A tyrosine on a helix stood out at one side of the binding site, next to a stretch of strands bearing both charged and nonpolar side chains. The target was a bacterial protein containing the allosteric (dimerisation) domain of 2-isopropylmalate synthase LeuA, and the binder was a nanobody.

Target: MRAGEDYPAADDLHLVDYKVRVVNTQAETAAKVRVVIDWHDASSGAYFGSVGVSENIIDASWLALVDAVEYKLLKETENK

Starting nanobody: QVQLQESGGGLVQAGDSLRLSCTTSGSISSFKSVGWFRQAPGEEREFGASINSYDDTNYADSVKGRFTISRDNAKNTVYLQMNSLKAEDTAVYYCAAANYFYSRDPDLYDYWGQGTQVTVSS

The predicted pose of the binder on its target:
Amino acid sequence: MRAGEDYPAADDLHLVDYKVRVVNTQAETAAKVRVVIDWHDASSGAYFGSVGVSENIIDASWLALVDAVEYKLLKETENK
Amino acid sequence: QVQLQESGGGLVQAGDSLRLSCTTSGSISSFKSVGWFRQAPGEEREFGASINSYDDTNYADSVKGRFTISRDNAKNTVYLQMNSLKAEDTAVYYCAAANYFYSRDPDLYDYWGQGTQVTVSS
Repeated sequence: MRAGEDYPAADDLHLVDYKVRVVNTQAETAAKVRVVIDWHDASSGAYFGSVGVSENIIDASWLALVDAVEYKLLKETENK
Repeated sequence: QVQLQESGGGLVQAGDSLRLSCTTSGSISSFKSVGWFRQAPGEEREFGASINSYDDTNYADSVKGRFTISRDNAKNTVYLQMNSLKAEDTAVYYCAAANYFYSRDPDLYDYWGQGTQVTVSS
């Protein structure tokens, strides 16, 4: 499934910035990455960020996208 | 070196209003966002509100409708107007700044003030 088919709100989200930090844990050999993405929403003009955390950077990036879509949908509900 | 300084905290009664200020030593427009967190004794820091350089605002559900965040770039100051205060709003309020447009995660804020106490008596 592509994100646009299940999350049509994502079609308007444009990446502004992409940052990765290693999350320091008690077990240094079990490091995770935290992906933070800054978005521009072309439909509302809003600028916001989202976060994903995983051992796999691709998974963390996907989680950050899902987080952004959820934020956008909540924000649309608040503005009704 | 960037410094954040909160002011405006104090003791008020439930139902009262209070306005907090966060003044930066540098230009506030150099941050993507500035926010307010709060911490009650024995609890973790909790997101309250944020405003970014495009004036997009975000609020925790617990304060939405009662708190309003704003900024004045000329004064390098972010304000938190707190109305209809409740006992559960009692906390130390921290101003924080980040190079992200929005996050509720305190770990993403690199600059913090020392905090100002807000106490709401019933």

All structures and binding outcomes here were computed, and none was measured. Numbering ran sequentially along each chain, without an antibody scheme, and residues not marked as the target's belonged to the binder.

Initially, CDR2 lay against target Ala46, Tyr47 and Tyr71, while CDR3 spread across the strands. Lys32 in CDR1 formed salt bridges with target Asp17 and Asp38.

## Trial 1: position 102

Following Tyr102 to Phe in CDR3, predicted binding was reduced. The tyrosine had rested against target Phe48 and Tyr71. The variant lacked only a hydroxyl but could not be placed reliably, so contacts offered no explanation.

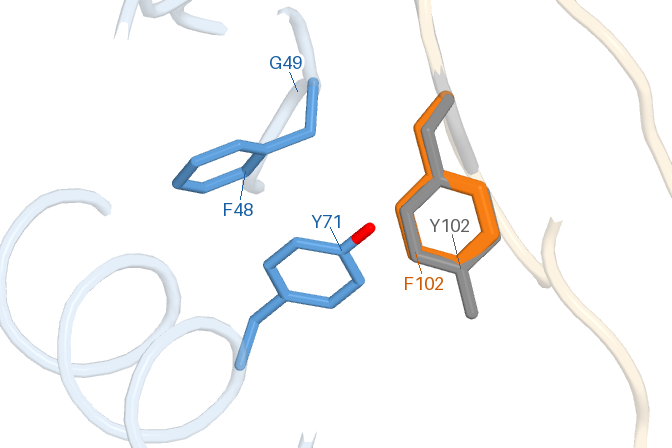
Tyr102 to Phe, overlaid on the earlier pose near target Phe48 and Tyr71, with the old side chain gray, the new orange and target residues blue. These views use one predicted model apiece and draw its polar contacts as dashes; some don't hold up in repeat predictions, and the text doesn't count them.

## Trial 2: positions 54, 58, 100

What Tyr54 to Lys and Asn58 to Asp in CDR2 produced, with Tyr100 to Asn in CDR3, was tighter predicted binding. Lys54 still touched target Tyr47, while position 58 lost hydrogen bonds to target Tyr71 and Lys75. The smaller Asn100 kept only target Val36, and Tyr102 moved onto target Gly49, Ser50 and Val51. CDR3 may have settled better, though no edit was isolated. All three entered the running best.

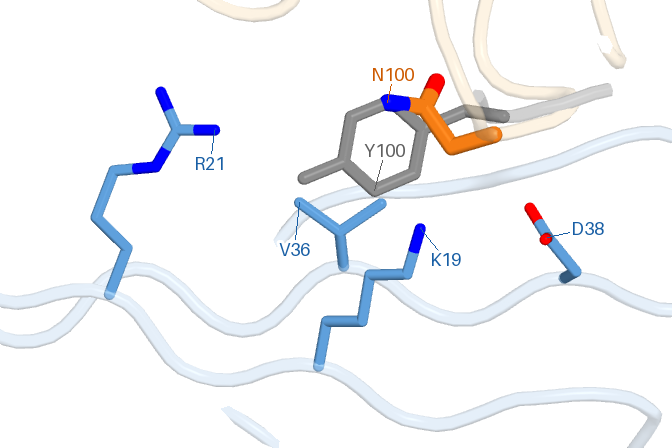
Tyr100 to Asn near target Lys19, Arg21, Val36 and Asp38.

## Trial 3: positions 52, 54

Once Asn52 to Ile and Lys54 to Val were introduced in CDR2, the modelled interaction weakened sharply. No dependable pose emerged. Both original residues had met target Tyr47, Asn52 through a hydrogen bond to its backbone that an isoleucine side chain could not supply.

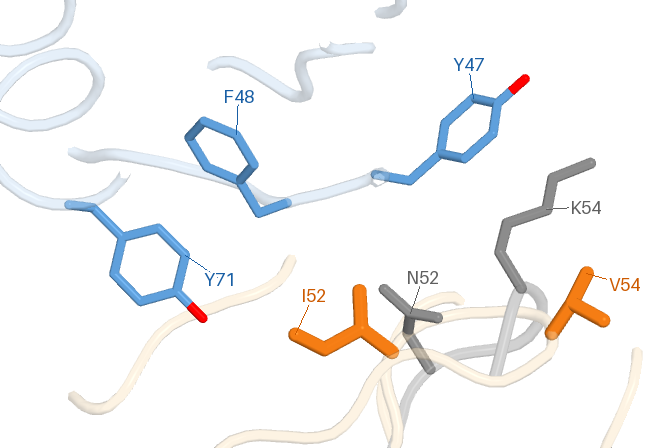
Asn52 to Ile and Lys54 to Val, overlaid on the earlier pose near target Tyr47.

## Trial 4: positions 102, 108

Tyr102 to Asp with Leu108 to Ala, both in CDR3, greatly weakened predicted binding. Tyr102 had covered target Gly49 through Val51, and Leu108 had touched target Val36. Shrinking both perhaps removed too much nonpolar surface, but the new pose was uncertain.

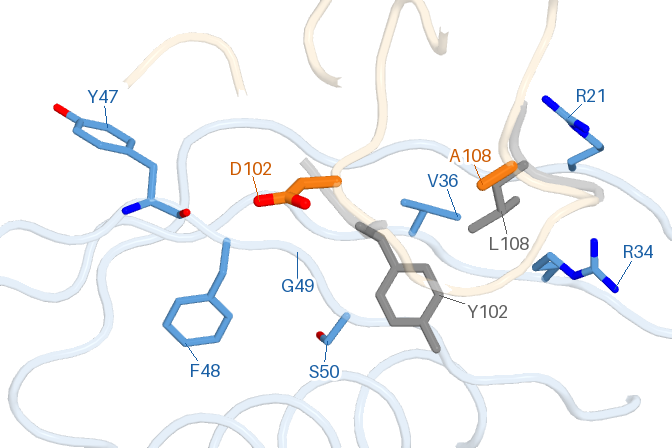
Tyr102 to Asp and Leu108 to Ala, overlaid on the earlier pose near target Val36 and Gly49.

## Trial 5: positions 34, 100

Per the model, Val34 to Met in CDR1 with Asn100 to Phe lowered affinity. Position 34 made no lasting target contact in either form. Phe100 reached target Lys19 and Arg21 as well as Val36, so broader contact did not mean a better design.

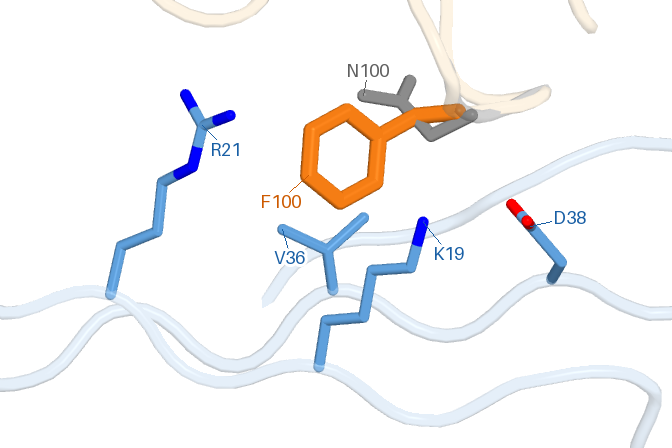
Asn100 to Phe near target Lys19, Arg21 and Val36.

## Trial 6: positions 32, 56, 100

Following Lys32 to Arg, Asp56 to Arg and Asn100 to Tyr, one in each CDR, predicted binding was much reduced. The variant had no reliable placement. Bulkier residues may have disturbed Lys32's salt bridges, Asp56's hydrogen bond to the target Tyr47 backbone, or the fit against target Val36.

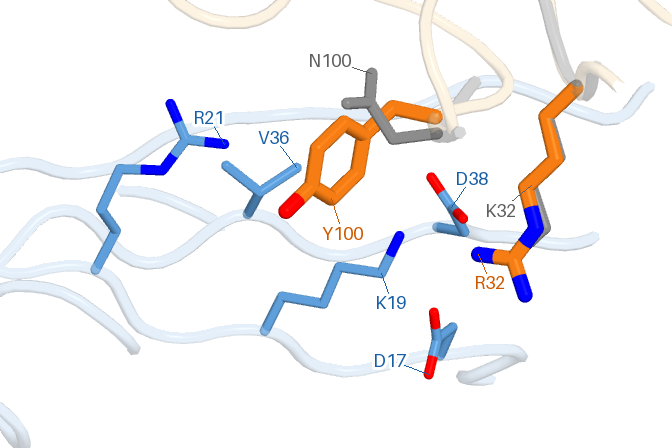
Asn100 to Tyr and Lys32 to Arg, overlaid on the earlier pose near target Asp17, Val36 and Asp38.

## Trial 7: positions 101, 108

What Phe101 to Tyr and Leu108 to Asp produced in CDR3 was far weaker computed binding. Phe101 had nestled against target Asp38, Tyr47 and Phe48, and Leu108 against target Val36. Burying a hydroxyl or a charge there was plausibly costly, although no trustworthy pose showed it.

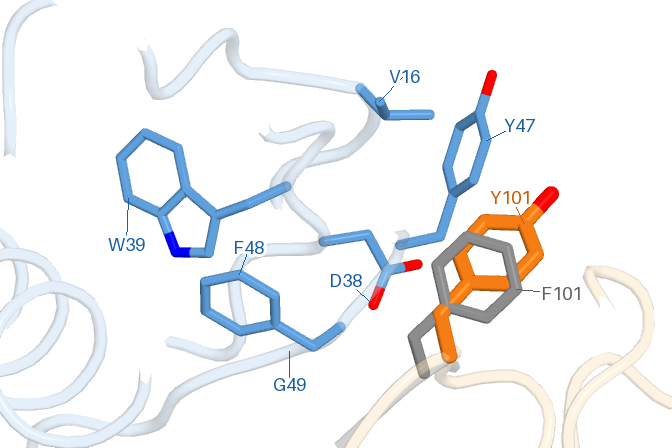
Phe101 to Tyr, overlaid on the earlier pose near target Asp38, Tyr47 and Phe48.

## Trial 8: positions 34, 56

Once Val34 to Met and Asp56 to Phe were introduced, the predicted interaction strengthened. Position 56 kept target Ala46 and traded its hydrogen bond for ring contact with target Tyr71, while Phe101 gained a backbone hydrogen bond with target Gly49. Met34 still lacked steady contact, making the ring the likelier, unproven, cause. Both edits were kept.

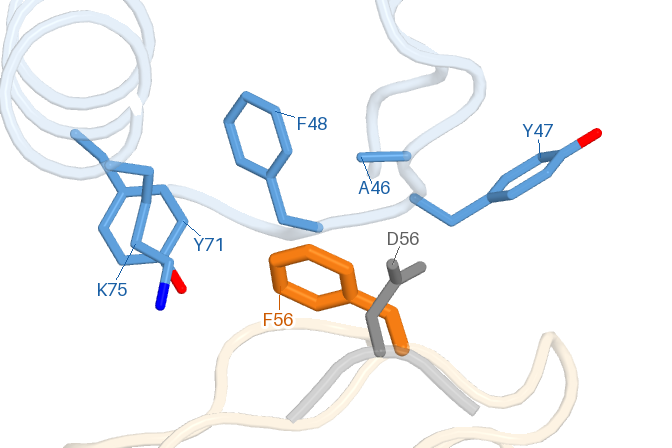
Asp56 to Phe near target Ala46, Tyr47 and Tyr71.

## Trial 9: position 102

Tyr102 to Asp alone greatly strengthened predicted binding. Asp102 gave up the ring's packing and took over the backbone bond with target Gly49. Arg104 gained contact with target Tyr71 and a salt bridge to target Glu78, and Phe56 met target Tyr47, suggesting that the smaller residue let the loops reseat. The edit was carried forward. Its different fate in trial 4 could have reflected the loss of Leu108 or the absence of Met34 and Phe56.

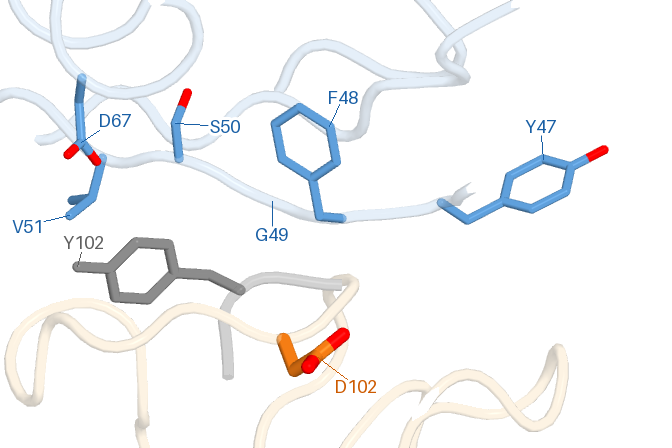
Tyr102 to Asp near target Gly49, Ser50 and Val51.

## Trial 10: positions 56, 58, 100

Per the model, Phe56 to Met, Asp58 to Glu and Asn100 to Pro lowered affinity steeply. The pose was unresolved. In the running best, Phe56 covered target Gly45 through Tyr47, Asp58 now bonded with target Tyr71 and Lys75, and Asn100 hydrogen-bonded to target Asp38. Proline could not donate that bond and may also have bent the loop.

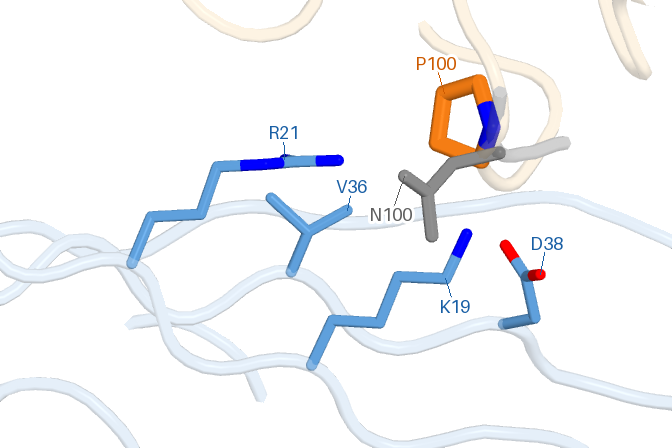
Asn100 to Pro, overlaid on the earlier pose near target Val36 and Asp38.

## Trial 11: positions 100, 104

Following Asn100 to Phe and Arg104 to Gly in CDR3, computed binding fell heavily. No convincing pose remained. The edits removed the amide that bonded to target Asp38 and the long, positive side chain that reached target Tyr71, Leu74 and Glu78. Either loss could have mattered.

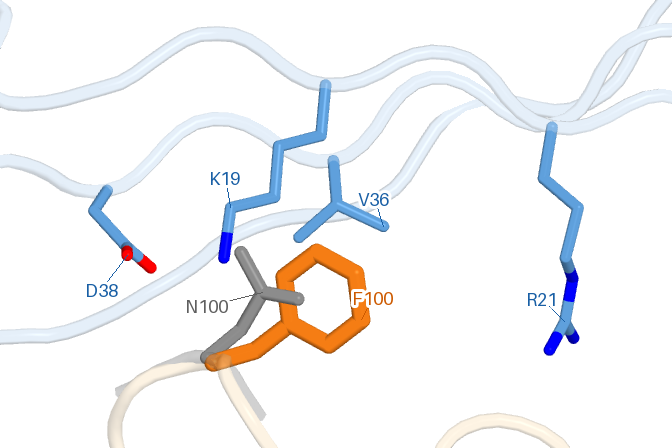
Asn100 to Phe near target Val36 and Asp38.

## Trial 12: position 109

What Tyr109 to Leu in CDR3 produced was much weaker predicted binding. The tyrosine had only grazed target Arg34, and leucine made no stable contact. Yet the pose shifted, and Asp102 lost its backbone bond with target Gly49 and approached the like-charged target Asp67. The ring had perhaps supported the loop's shape.

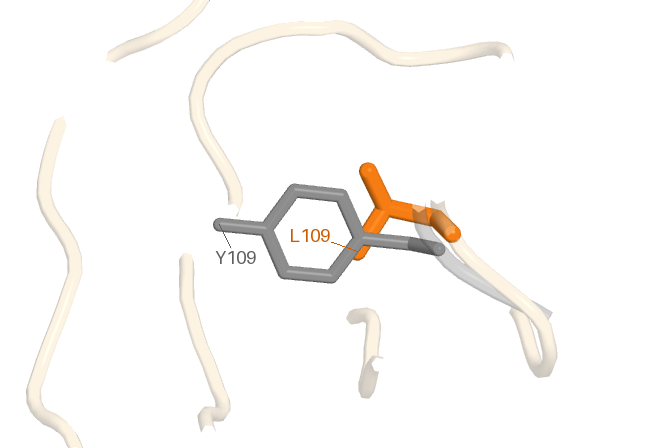
Tyr109 to Leu, with the old binder overlaid on the new pose and no target residue near enough to draw.

## Trial 13: positions 102, 103, 108

Once Asp102 to Ser, Ser103 to Asn and Leu108 to Asn were introduced in CDR3, the modelled interaction weakened severely. Ser102 kept the backbone bond, and Asn103 added hydrogen bonds to target Gly49 and Asp67. However, Asn108 only skimmed the strands, where leucine had covered target Val36 and Gly49 through Val51, and Asn99 lost its bond to target Lys19. These losses apparently outweighed the gains.

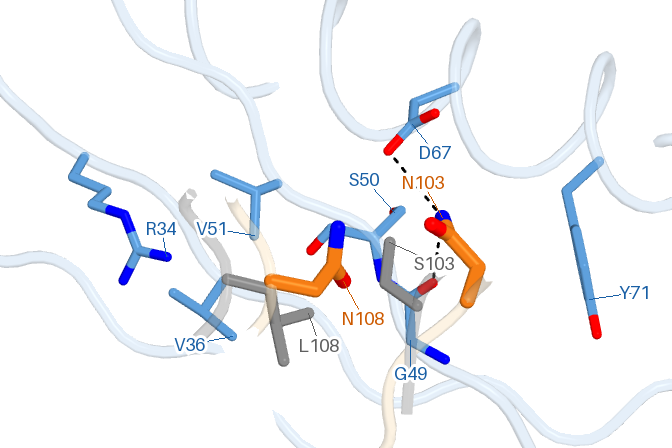
Leu108 to Asn and Ser103 to Asn near target Val36, Gly49, Val51 and Asp67.

## Trial 14: positions 98, 107

Ala98 to Ser with Asp107 to Ile, both in CDR3, strengthened predicted binding. Ile107 retained the backbone hydrogen bond to target Arg34 and added nonpolar contact with target Val51. That seemed the likelier explanation, since position 98 held no persistent target contact before or after. Both joined the running best.

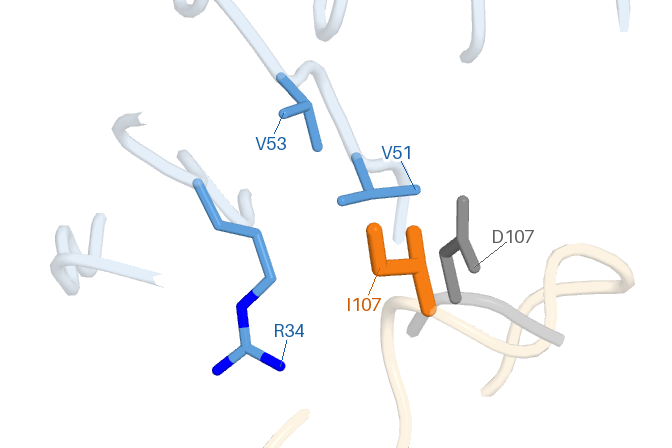
Asp107 to Ile near target Arg34, Val51 and Val53.

## Trial 15: positions 101, 108

Per the model, Phe101 to Gln with Leu108 to Phe lowered affinity drastically. The complex could not be positioned with confidence. Glutamine may have poorly replaced the ring beside target Tyr47 and Phe48, and phenylalanine may have crowded leucine's place by target Val36.

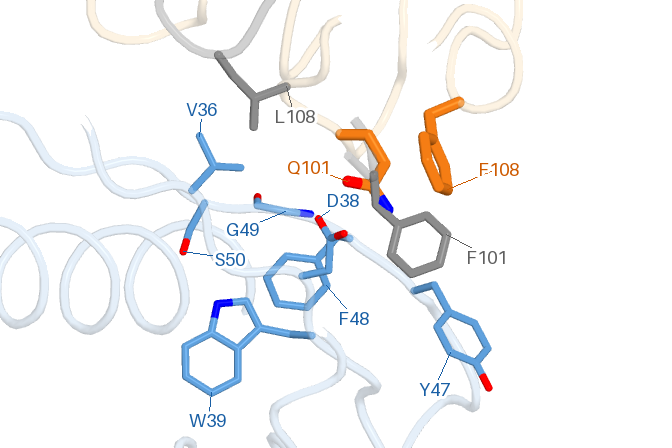
Phe101 to Gln and Leu108 to Phe near target Val36, Tyr47 and Phe48.

## Trial 16: positions 56, 102

Following Phe56 to Tyr and Asp102 to Glu, predicted binding was greatly reduced. Tyr56 hydrogen-bonded to the target Gly45 backbone but lost contact with target Tyr47, while Glu102 kept the backbone bond with target Gly49. These modest changes did not fully explain the drop.

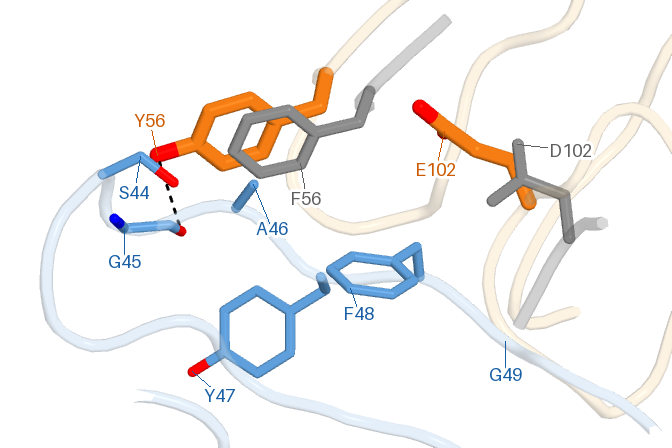
Phe56 to Tyr and Asp102 to Glu near target Gly45, Tyr47 and Gly49.

## What the predictions favored

The overall best came from trial 14, with a confidently modelled interface and far better predicted binding than the start. It carried Met34, Lys54, Phe56, Asp58, Ser98, Asn100, Asp102 and Ile107.

Final nanobody: QVQLQESGGGLVQAGDSLRLSCTTSGSISSFKSMGWFRQAPGEEREFGASINSKDFTDYADSVKGRFTISRDNAKNTVYLQMNSLKAEDTAVYYCAASNNFDSRDPILYDYWGQGTQVTVSS

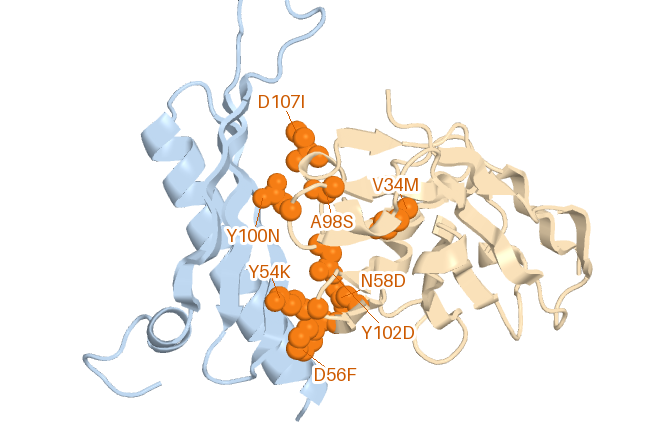
The final complex, with the target pale blue, the binder pale orange and side chains differing from the start as orange spheres.

The predictions favored nonpolar side chains over the strands: Phe56 on target Gly45 through Tyr47, Phe101 by target Tyr47 and Phe48, Leu108 on target Val36 and Val51, and Ile107 on target Val51. Among these, they favored short polar residues, with Asn52 bonding to the target Tyr47 backbone, Asn100 to target Asp38, and the Asp102 backbone to target Gly49. Asp102 was the only gain traced to a single edit. Complementary charges ringed the site, with Lys32 meeting target Asp38, Asp58 meeting target Lys75, Lys64 and Arg104 meeting target Glu78, and Asp110 meeting target Arg21 and Arg34.

The predictions disfavored designs with aromatics or proline at 100, added polarity at 101, or replacements for Leu108 or Phe56, although each of these came alongside other edits. They also favored keeping Tyr109, which mattered despite scarcely reaching the target.